# A nanobody against an archaeal eL8/eL30-family protein

The target is a ribosomal protein eL8/eL30/eS12/Gadd45 domain-containing protein from Nitrososphaerota: MTSLKPFEKTLKNIRKTGKVAYGFKQSLSSSNQSKLIICSSTVTTENITLLEEKCKQNSIPFITTDQNSIGLSKILGLNYRISVFSIIDADESDLNLILSKL

The starting binder is a 119-residue nanobody (VHH): QVQLQESGGGLVQAGGSLRLSCAASGSSFGFYSEGWYRQAPGKLRELVAAIYLFGGTKYADSVKGRFTISRDNAKNTVYLQMNSLKAEDTAVYYCNAASILGSRKDDYWGQGTQVTVSS

Backbone model:
């Protein structure tokens, strides 16, 4: 399980300035267009497995977090819960910051 | 199943150059990081250079300005151009690639290639 707290500022910037998708169904259907997918601890094992297979298929980095859906929403600065956060496009320096510190 | 194959090592005089290659084979790649590590006798393995999925690079201070990492995505190959070689660059060089899927982080390593720099 990966902590997202060190990346809170970067993730908020990606949400505000990038192209993103929310929720399991949107993330699964758009996975081939995504650069990074982040999955909260709220997502069921079955749905994690589906996302994992899609991400493997499309060579997409896929992170599970210790944050539940409420925690993920707070990190992103959202006023509603989300279970999955997909980054379709973002500043490369922001993406590299996250990926280099894994 | 990912496999990494290194080539390009050898014996070279100080001041010379070598180019290391690391070819990746397998069906699917989710690498977020690829790079080179080295290990001299009696020392811990250390990072030499890394290249990240979206472009950025990192170098050990001891090799900055002398070594360049690059990637050819069409060949699934990562290169390390090593110029102005010094005796202290003598080591076994290992190719590394890292992926993350869920909570699983996988590291893949090559067998290593010897680089020996003579004075």
């Amino acid at each position: 399980m990966t902590s997202l707290k060190p990346f809170e500022k970067t993730l908020k910037n990606i949400r505000k300035t990038g192209k993103v998708a929310y929720g399991f169904k949107q993330s699964l259907s758009s996975s081939n267009q995504s650069k990074l997918i982040i999955c909260s601890s709220t997502v069921t094992t079955e749905n994690i497995t589906l996302l994992e297979e899609k991400c493997k298929q499309n060579s997409i980095p896929f992170i599970t977090t210790d944050q539940n859906s409420i925690g993920l929403s707070k990190i992103l600065g959202l006023n509603y819960r989300i279970s999955v956060f997909s980054i379709i496009d973002a500043d490369e320096s922001d993406l590299n910051l996250i990926l280099s510190k894994l | 199943q990912v496999q990494l194959q290194e080539s390009g090592g050898g014996l070279v005089q100080a001041g010379g150059s070598l180019r290391l290659s690391c070819a990746a084979s397998g069906s699917s790649f989710g690498f977020y990081s690829e790079g080179w590590y080295r290990q001299a006798p009696g020392k811990l393995r250390e990072l030499v250079a890394a290249i990240y999925l979206f472009g950025g690079t990192k170098y050990a201070d001891s090799v900055k300005g002398r070594f360049t990492i690059s990637r050819d995505n069409a060949k699934n190959t990562v290169y390390l151009q090593m110029n102005s070689l010094k005796a202290e660059d003598t080591a076994v060089y290992y190719c590394n690639a890292a992926s993350i899927l869920g909570s699983r982080k996988d590291d893949y390593w090559g067998q290593g290639t010897q680089v020996t720099v003579s004075s």

The site centres on the target's Phe62–Thr64 strand and the preceding Pro61. Around them lie helical stretches spanning Thr45–Lys56 and Glu92–Ser100, along with Lys35 and Leu102. At the start, the binder's CDR3 pairs with the strand through backbone hydrogen bonds, while CDR1 and CDR2 cover the hydrophobic surface around target Leu99.

Numbering runs sequentially along each chain, not by an antibody scheme. Each design alters the template, meaning the best design so far. All structures and outcomes here come from computer prediction rather than laboratory measurement.

## CDR1 and CDR2 around target Leu99

Classify the design with Tyr32 to Phe and Lys105 to Glu: is it predicted to enhance affinity, reduce it, or be neutral?

Prediction: Affinity-reducing. In the template, Tyr32 rests on target Leu99 and Leu102, and Lys105 grazes that same Leu102. With the hydroxyl removed and the charge reversed, the binder cannot be placed reliably. Neither change can be blamed alone, and the starting sequence remains the template.

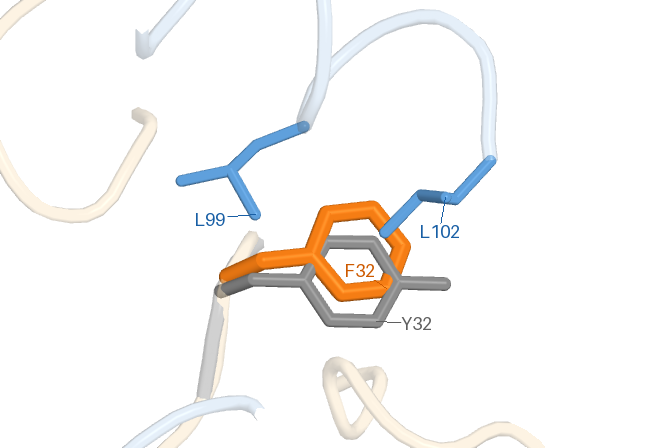
Tyr32 to Phe, laid onto the template's pose, with the old side chain gray, the new one orange, and target Leu99 and Leu102 blue. In every panel, a dashed line is a polar contact in that particular model; a bond that most other predictions lack is treated as absent in the text.

Claim: Ser33 to Leu gives a better predicted binder than the template. Agree or disagree?

Prediction: Agree, it is expected to bind better. Neither side chain touches the target consistently, but the backbone of binder Phe54 gains a hydrogen bond to target Asn96. The larger, hydrophobic leucine may act indirectly by settling the neighbouring loops. Leu33 joins the template.

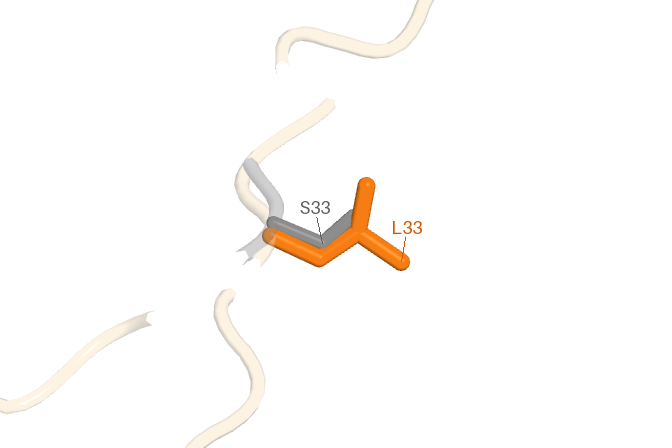
Ser33 to Leu, with no target residue near enough to be drawn.

Is modelled binding preserved, improved, or reduced following Tyr32 to Leu and Leu53 to Met?

Prediction: Reduced. Binder Leu32 keeps target Leu99 but no longer reaches Leu102, while Met53 covers target Pro61 and Leu99 as leucine does. Hydrogen bonds also disappear between binder Phe54 and target Asn96, and between binder Ile100 and target Phe62. The pair seems to disturb how the loops sit, and both changes are dropped.

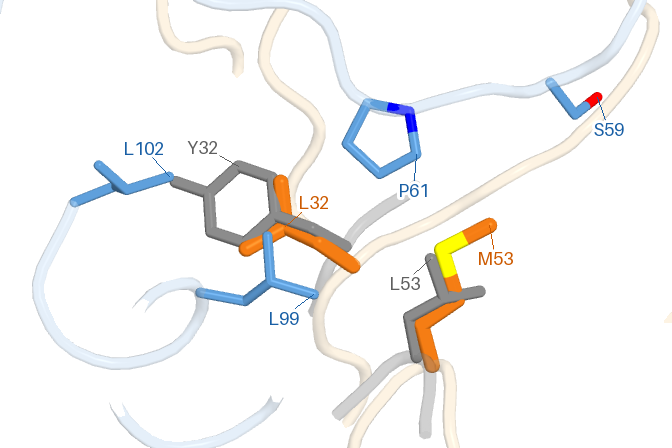
Tyr32 to Leu and Leu53 to Met, with target Ser59, Pro61, Leu99 and Leu102.

Can you tell whether Tyr52 to Asn improves or worsens predicted binding?

Prediction: It worsens it greatly. Binder Tyr52 lies across target Asn96, Leu99 and Ser100, and the design with the small, polar asparagine has no dependable bound structure. This template appears to rely on the ring's broad surface, and Tyr52 stays.

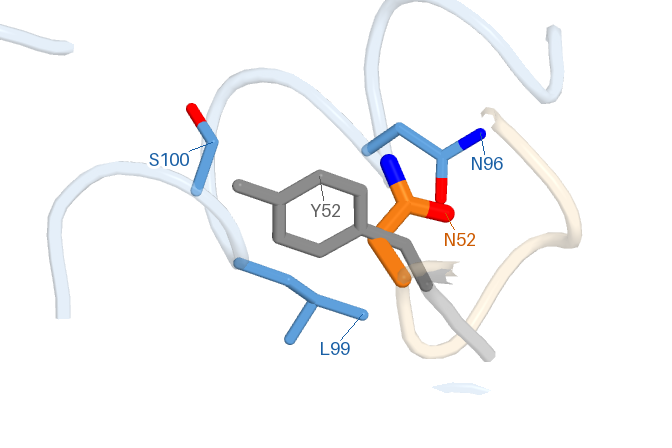
Tyr52 to Asn, laid onto the template's pose beside target Asn96, Leu99 and Ser100.

## The helices on either side of the strand

Would Leu101 to Lys be expected to leave the binder binding any differently from the template?

Prediction: Yes, far more weakly. Binder Leu101 nestles against target Cys55 and Lys56, whereas the lysine design finds no convincing position. A positive charge probably suits neither this nonpolar packing nor the nearby target lysine. The template keeps Leu101.

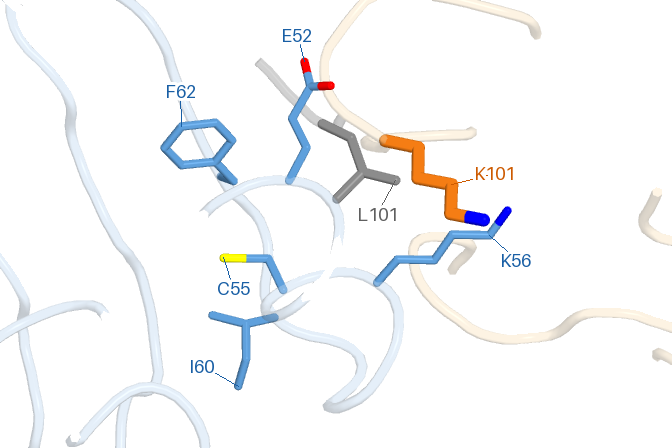
Leu101 to Lys, laid onto the template's pose near target Glu52, Cys55, Lys56, Ile60 and Phe62.

Classify Phe54 to Arg by its predicted effect: affinity-enhancing, affinity-reducing, or neutral?

Prediction: Strongly affinity-reducing. Binder Phe54 sits among target Lys35, Glu92, Leu95 and Leu99, with its backbone bonded to Asn96. With arginine, the binding mode becomes uncertain. Although target Glu92 offers an opposite charge, the leucines likely need a hydrophobic ring against them. The change is dropped.

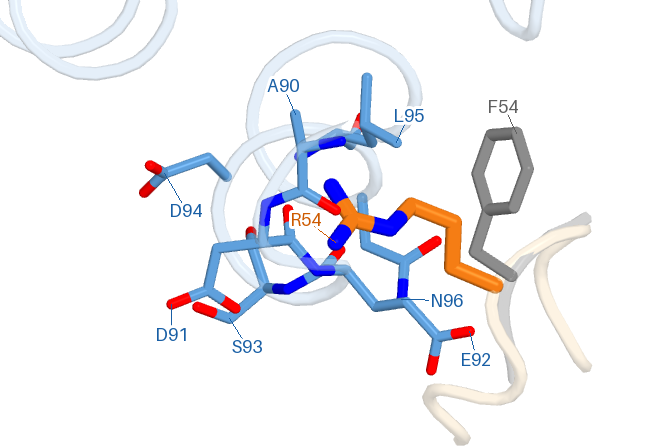
Phe54 to Arg, laid onto the template's pose beside target residues Ala90 through Asn96.

Claim: Gly30 to Ala with Phe54 to Tyr gives a better predicted binder. Agree or disagree?

Prediction: Agree, modelled binding is stronger. Binder Tyr54 keeps a ring against target Lys35, Leu95 and Leu99 and hydrogen-bonds to the Lys35 backbone, while giving up the Glu92 contact and the Asn96 bond. Binder Ala30 rests on target Ser59, which glycine only brushes, and the backbone of binder Phe29 now bonds to that serine. Either change could supply the gain, and both enter the template.

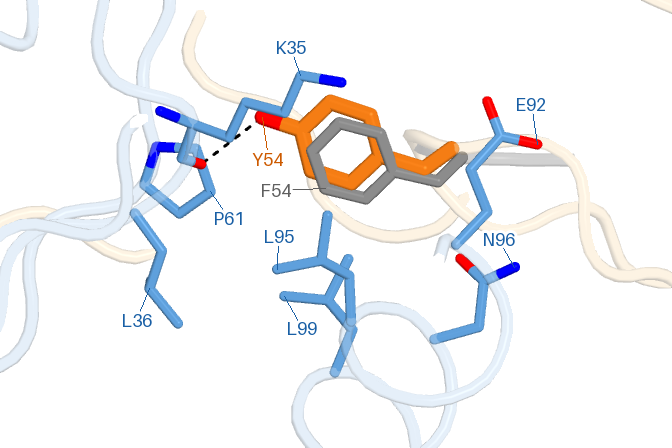
Phe54 to Tyr among target residues including Lys35, Glu92, Leu95, Asn96 and Leu99.

Is computed binding preserved, improved, or reduced following Ser103 to Trp?

Prediction: Reduced. The backbone hydrogen bond from binder Ser103 to target Thr64 gives way to tryptophan packing against target Met1, Ile48 and Thr64. Binder Ile100 also picks up target Ile63, and binder Leu101 picks up target Glu52. The added packing apparently fails to repay the lost bond or the cost of fitting a bulky ring. Ser103 stays.

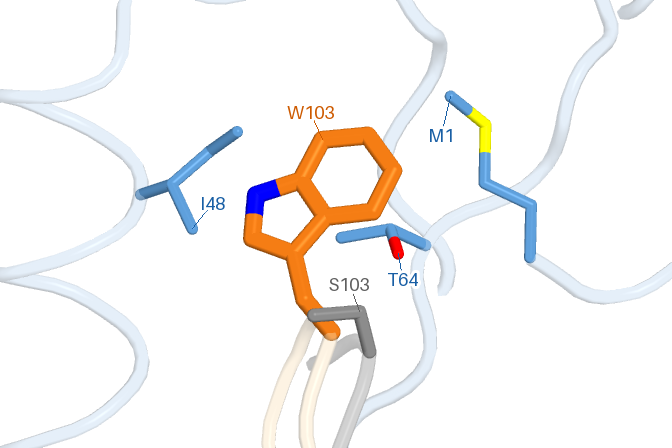
Ser103 to Trp, with target Met1, Ile48 and Thr64.

Can you tell whether Tyr52 to Asn improves or worsens predicted binding in the current template?

Prediction: It improves it. Binder Asn52 hydrogen-bonds to target Asn96 and still touches Leu99, though not Ser100. Binder Tyr32 gains a bond to the backbone of target Leu102, and binder Phe29 and Ile100 pack against target Lys56 and Ile63, respectively, while losing their backbone bonds to Ser59 and Phe62.

The same change has opposite outcomes in templates that differ only at positions 30 and 54. Perhaps Ala30 and Tyr54 hold the loops well enough for a polar bond to replace the ring. Asn52 is carried forward.

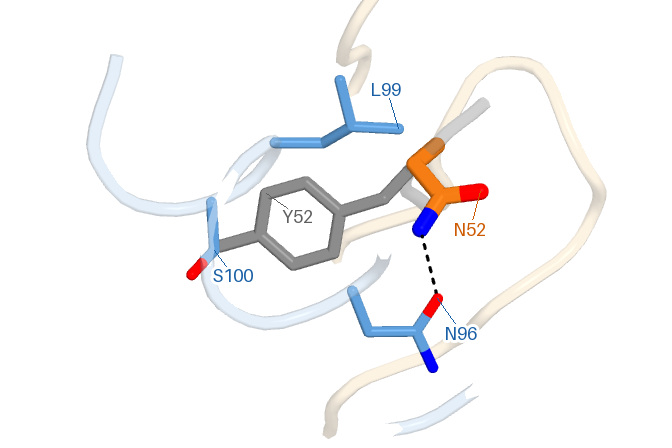
Tyr52 to Asn, with target Asn96, Leu99 and Ser100.

Would Asn52 to Thr with Ser103 to Arg make any difference to predicted binding?

Prediction: Yes, it becomes stronger. Binder Thr52 keeps the bond to target Asn96 and the contact with Leu99, and adds packing against Asn96. Binder Arg103 trades the bond to target Thr64 for a place along the helix. There it lies against Ile48, hydrogen-bonds to Thr49, and meets Glu52 through both a salt bridge and a hydrogen bond from its own backbone.

A long, positively tipped side chain plausibly suits this partly hydrophobic, partly acidic surface, although the effects of the two changes cannot be separated. Binder Tyr32 loses its bond to target Leu102. Both changes join the template.

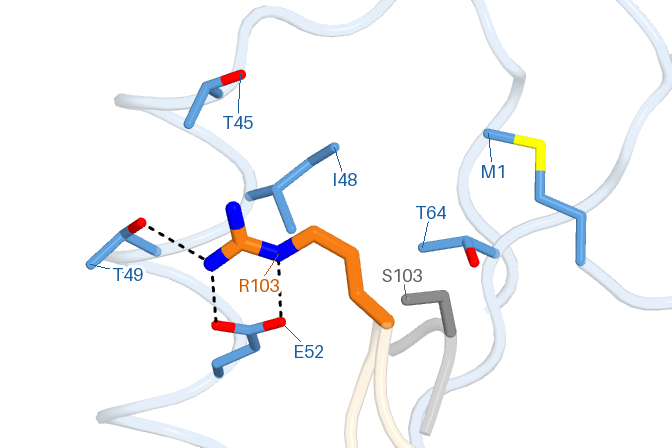
Ser103 to Arg, with target Met1, Thr45, Ile48, Thr49, Glu52 and Thr64.

## The central strand and the patch around target Pro61

Classify Tyr32 to Met with Gly56 to His: is predicted affinity enhanced, reduced, or unchanged?

Prediction: Greatly reduced. Binder Tyr32 spans target Pro61, Leu99 and Leu102, while binder Gly56 skims target Asn96. The altered design yields no trustworthy complex. Losing the ring or crowding the glycine position could each be responsible, and the template stands.

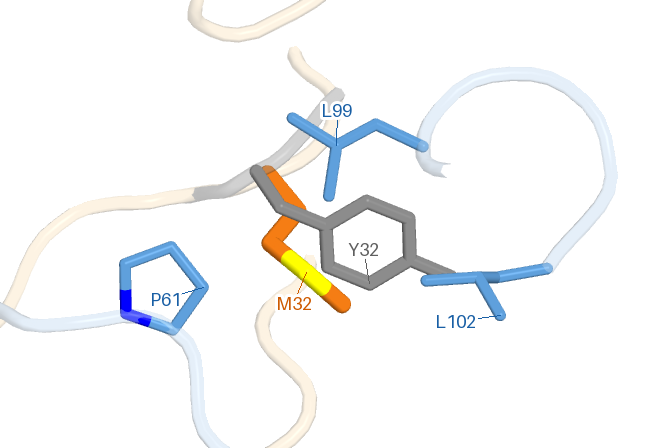
Tyr32 to Met, with target Pro61, Leu99 and Leu102.

Claim: Phe29 to Ser with Gly102 to Thr gives a better predicted binder. Agree or disagree?

Prediction: Disagree; it is expected to bind far worse. Binder Ser29 hardly reaches target Lys56, on which phenylalanine rests. Binder Thr102 keeps the backbone pairing with target Phe62, bonds to it through its side chain too, and touches Ile63, but loses the bond to Thr64.

Binder Ile100 shifts from target Ile63 toward Ser59 and Ile60, and binder Tyr32 and Leu101 release target Pro61 and Cys55, respectively. A branched side chain may displace CDR3, though the missing ring at position 29 may also matter. Neither change is kept.

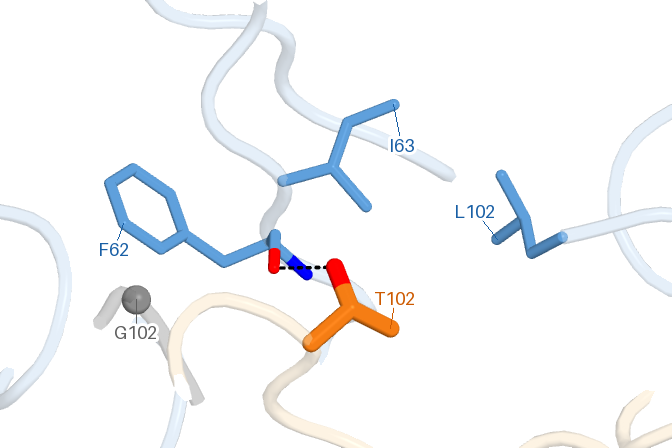
Gly102 to Thr, with the old binder laid onto the new pose beside target Phe62, Ile63 and Leu102.

Is modelled binding preserved, improved, or reduced following Tyr32 to Ile?

Prediction: Reduced. Isoleucine touches the same target residues as tyrosine: Pro61, Leu99 and Leu102. The losses appear in CDR3, where Ile100 leaves target Pro61, Gly102 loses its bond to target Thr64, and Arg103 leaves target Ile48, although Leu101 gains target Phe62. Tyrosine may help seat the whole binder in a way that hydrophobicity alone cannot, and it stays.

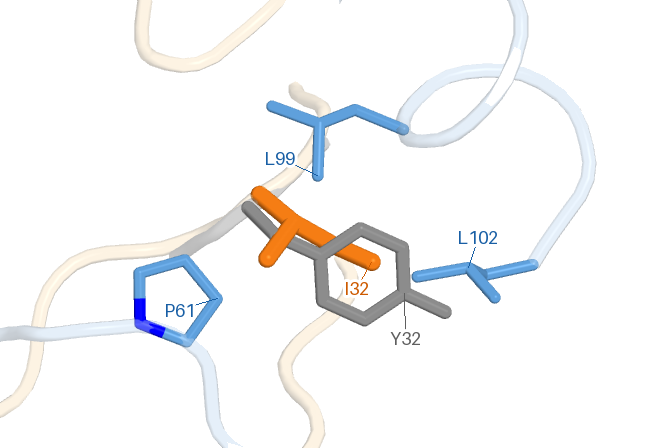
Tyr32 to Ile, with target Pro61, Leu99 and Leu102.

Can you tell whether Ile100 to Met improves or worsens computed binding?

Prediction: It worsens it. Methionine keeps target Ile63 but loses Pro61, and binder Arg103 loses its hydrogen bonds to target Thr49 and Glu52. The branched isoleucine probably braces CDR3 better than a flexible chain does. The template is unchanged.

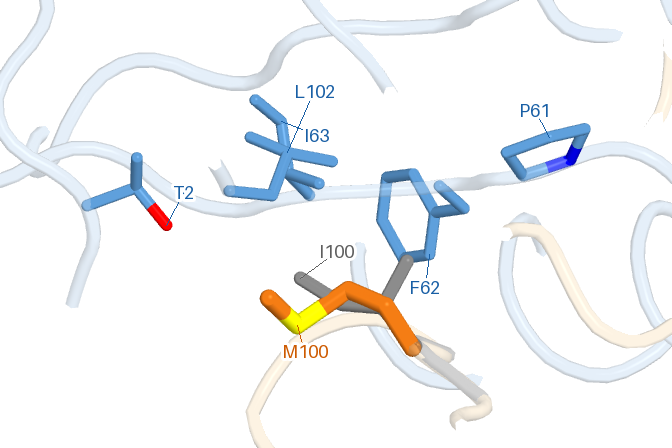
Ile100 to Met, with target Thr2, Pro61, Phe62, Ile63 and Leu102.

Would Tyr32 to Leu with Leu33 to Ile be expected to bind any differently from the template?

Prediction: Yes, much more weakly. Binder residue 32 still meets target Pro61, Leu99 and Leu102, and residue 33 still meets target Ser100, so the local contacts do not explain the drop. Farther away, binder Ile100 loses target Pro61, Leu101 exchanges target Cys55 for Phe62, and Arg103 loses target Ile48, suggesting that CDR3 shifts. Both changes are dropped.

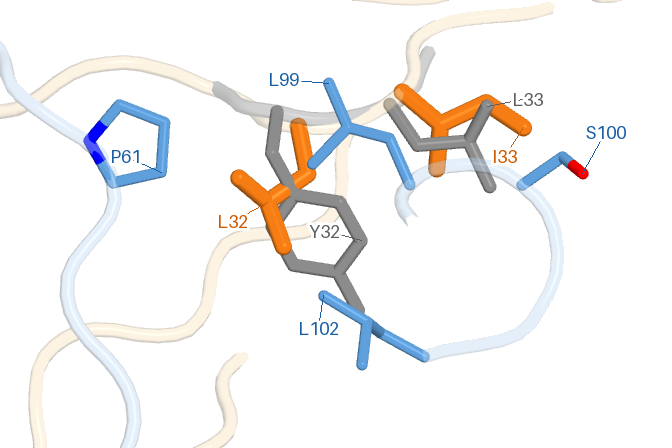
Tyr32 to Leu and Leu33 to Ile, with target Pro61, Leu99, Ser100 and Leu102.

Classify Ile100 to Gly by its predicted effect: affinity-enhancing, affinity-reducing, or neutral?

Prediction: Strongly affinity-reducing. Glycine gives up the packing against target Pro61 and Ile63 and only grazes Phe62. Binder Leu101 loses target Cys55, and Arg103 loses its hydrogen bonds to target Thr49 and Glu52, though binder Thr52 gains target Ser100. Removing the side chain likely leaves a gap and loosens the loop, which fits a heavier penalty than methionine's. Ile100 stays.

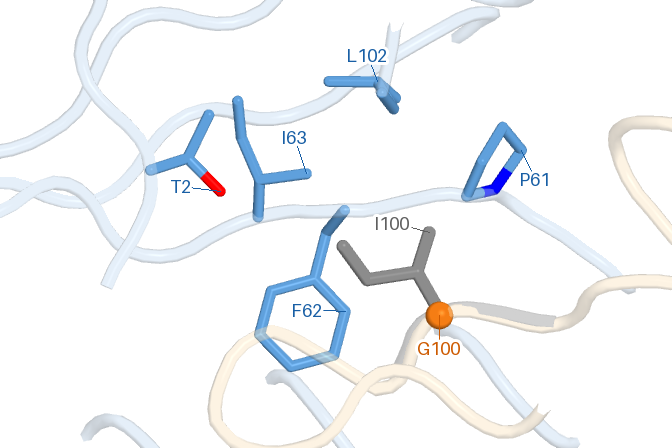
Ile100 to Gly, with target Thr2, Pro61, Phe62, Ile63 and Leu102.

## The rims at target Lys56 and Asn96

Claim: Phe29 to Val with Gly56 to Met gives a better predicted binder. Agree or disagree?

Prediction: Disagree; modelled binding is weaker. Binder Val29 still rests on target Lys56, and binder Met56 makes fuller contact with target Asn96 than glycine does. Target Ser100 now meets binder Thr52 instead of Leu33, and binder Tyr32 loses target Pro61. The new rim contact may come at the expense of central packing. Neither change is kept.

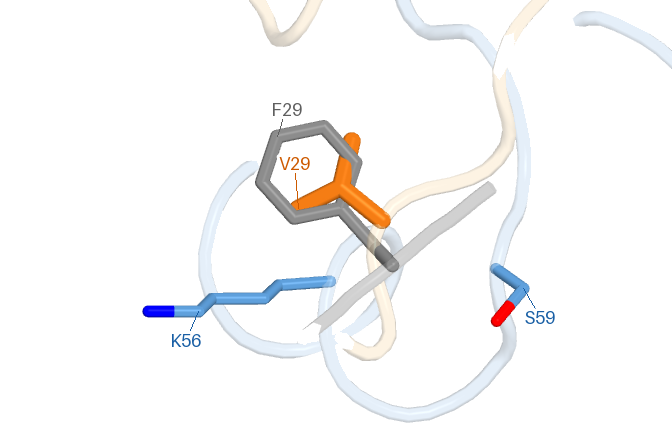
Phe29 to Val, with target Lys56 and Ser59.

Is predicted binding preserved, improved, or reduced following Phe29 to Leu and Gly56 to Ser?

Prediction: Greatly reduced. Binder Leu29 only brushes target Lys56 and Ser59, binder Ser56 settles against target Asn96, and binder Tyr32 again loses target Pro61. The aromatic surface at position 29, glycine's backbone freedom at position 56, or both may matter. The template stands.

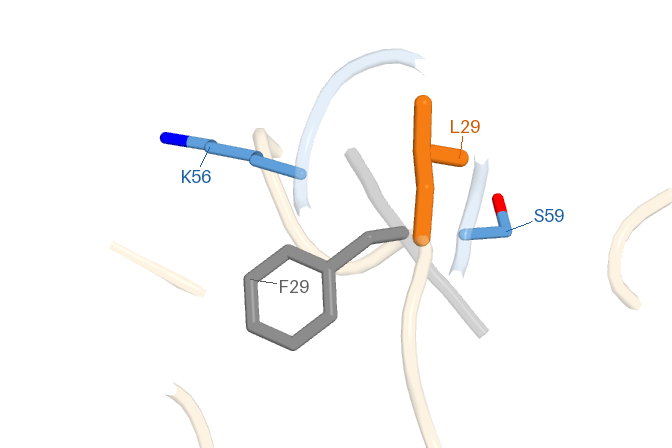
Phe29 to Leu, with target Lys56 and Ser59.

## The whole interface

The best design carries Gly30 to Ala, Ser33 to Leu, Tyr52 to Thr (by way of Asn), Phe54 to Tyr and Ser103 to Arg. It is predicted to bind far better than the starting nanobody, and its interface is modelled with confidence.

Its sequence is: QVQLQESGGGLVQAGGSLRLSCAASGSSFAFYLEGWYRQAPGKLRELVAAITLYGGTKYADSVKGRFTISRDNAKNTVYLQMNSLKAEDTAVYYCNAASILGRRKDDYWGQGTQVTVSS

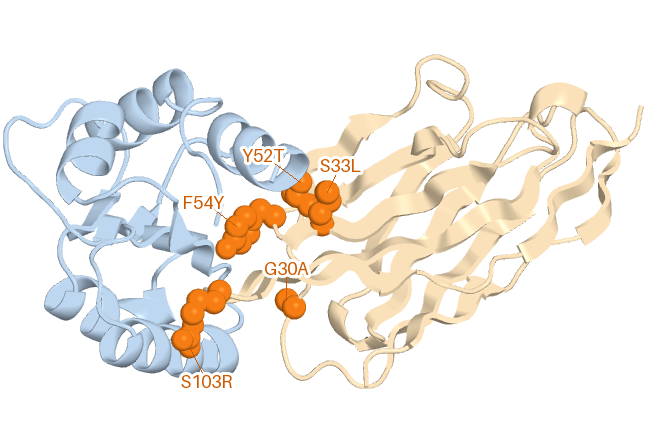
The whole final complex, with the target pale blue, the binder pale orange, and side chains that differ from the start as orange spheres.

The predictions favor a CDR3 that follows the target's strand. It needs branched, hydrophobic Ile100 against target Pro61 and Ile63, nonpolar Leu101 beside target Cys55, and small Gly102 pairing with the backbone of target Phe62. Long, positive Arg103, which arrives in a paired change, extends the interface to target Thr49 and Glu52.

Around target Leu99, they favor tyrosines at binder positions 32 and 54, the latter also bonding to the backbone of target Lys35. Leucine is preferred to serine at position 33. A small hydrogen-bonding residue at position 52 suits target Asn96, but is favored only once Ala30 and Tyr54 are present.

They argue against positive charge at binder positions 54 and 101, tryptophan at 103, and replacing Tyr32 or Ile100. Phe29, Gly56 and Gly102 also look worth keeping, though that evidence comes only from paired changes. Added contacts are a poor guide when they disturb the fit along the target's strand and Pro61.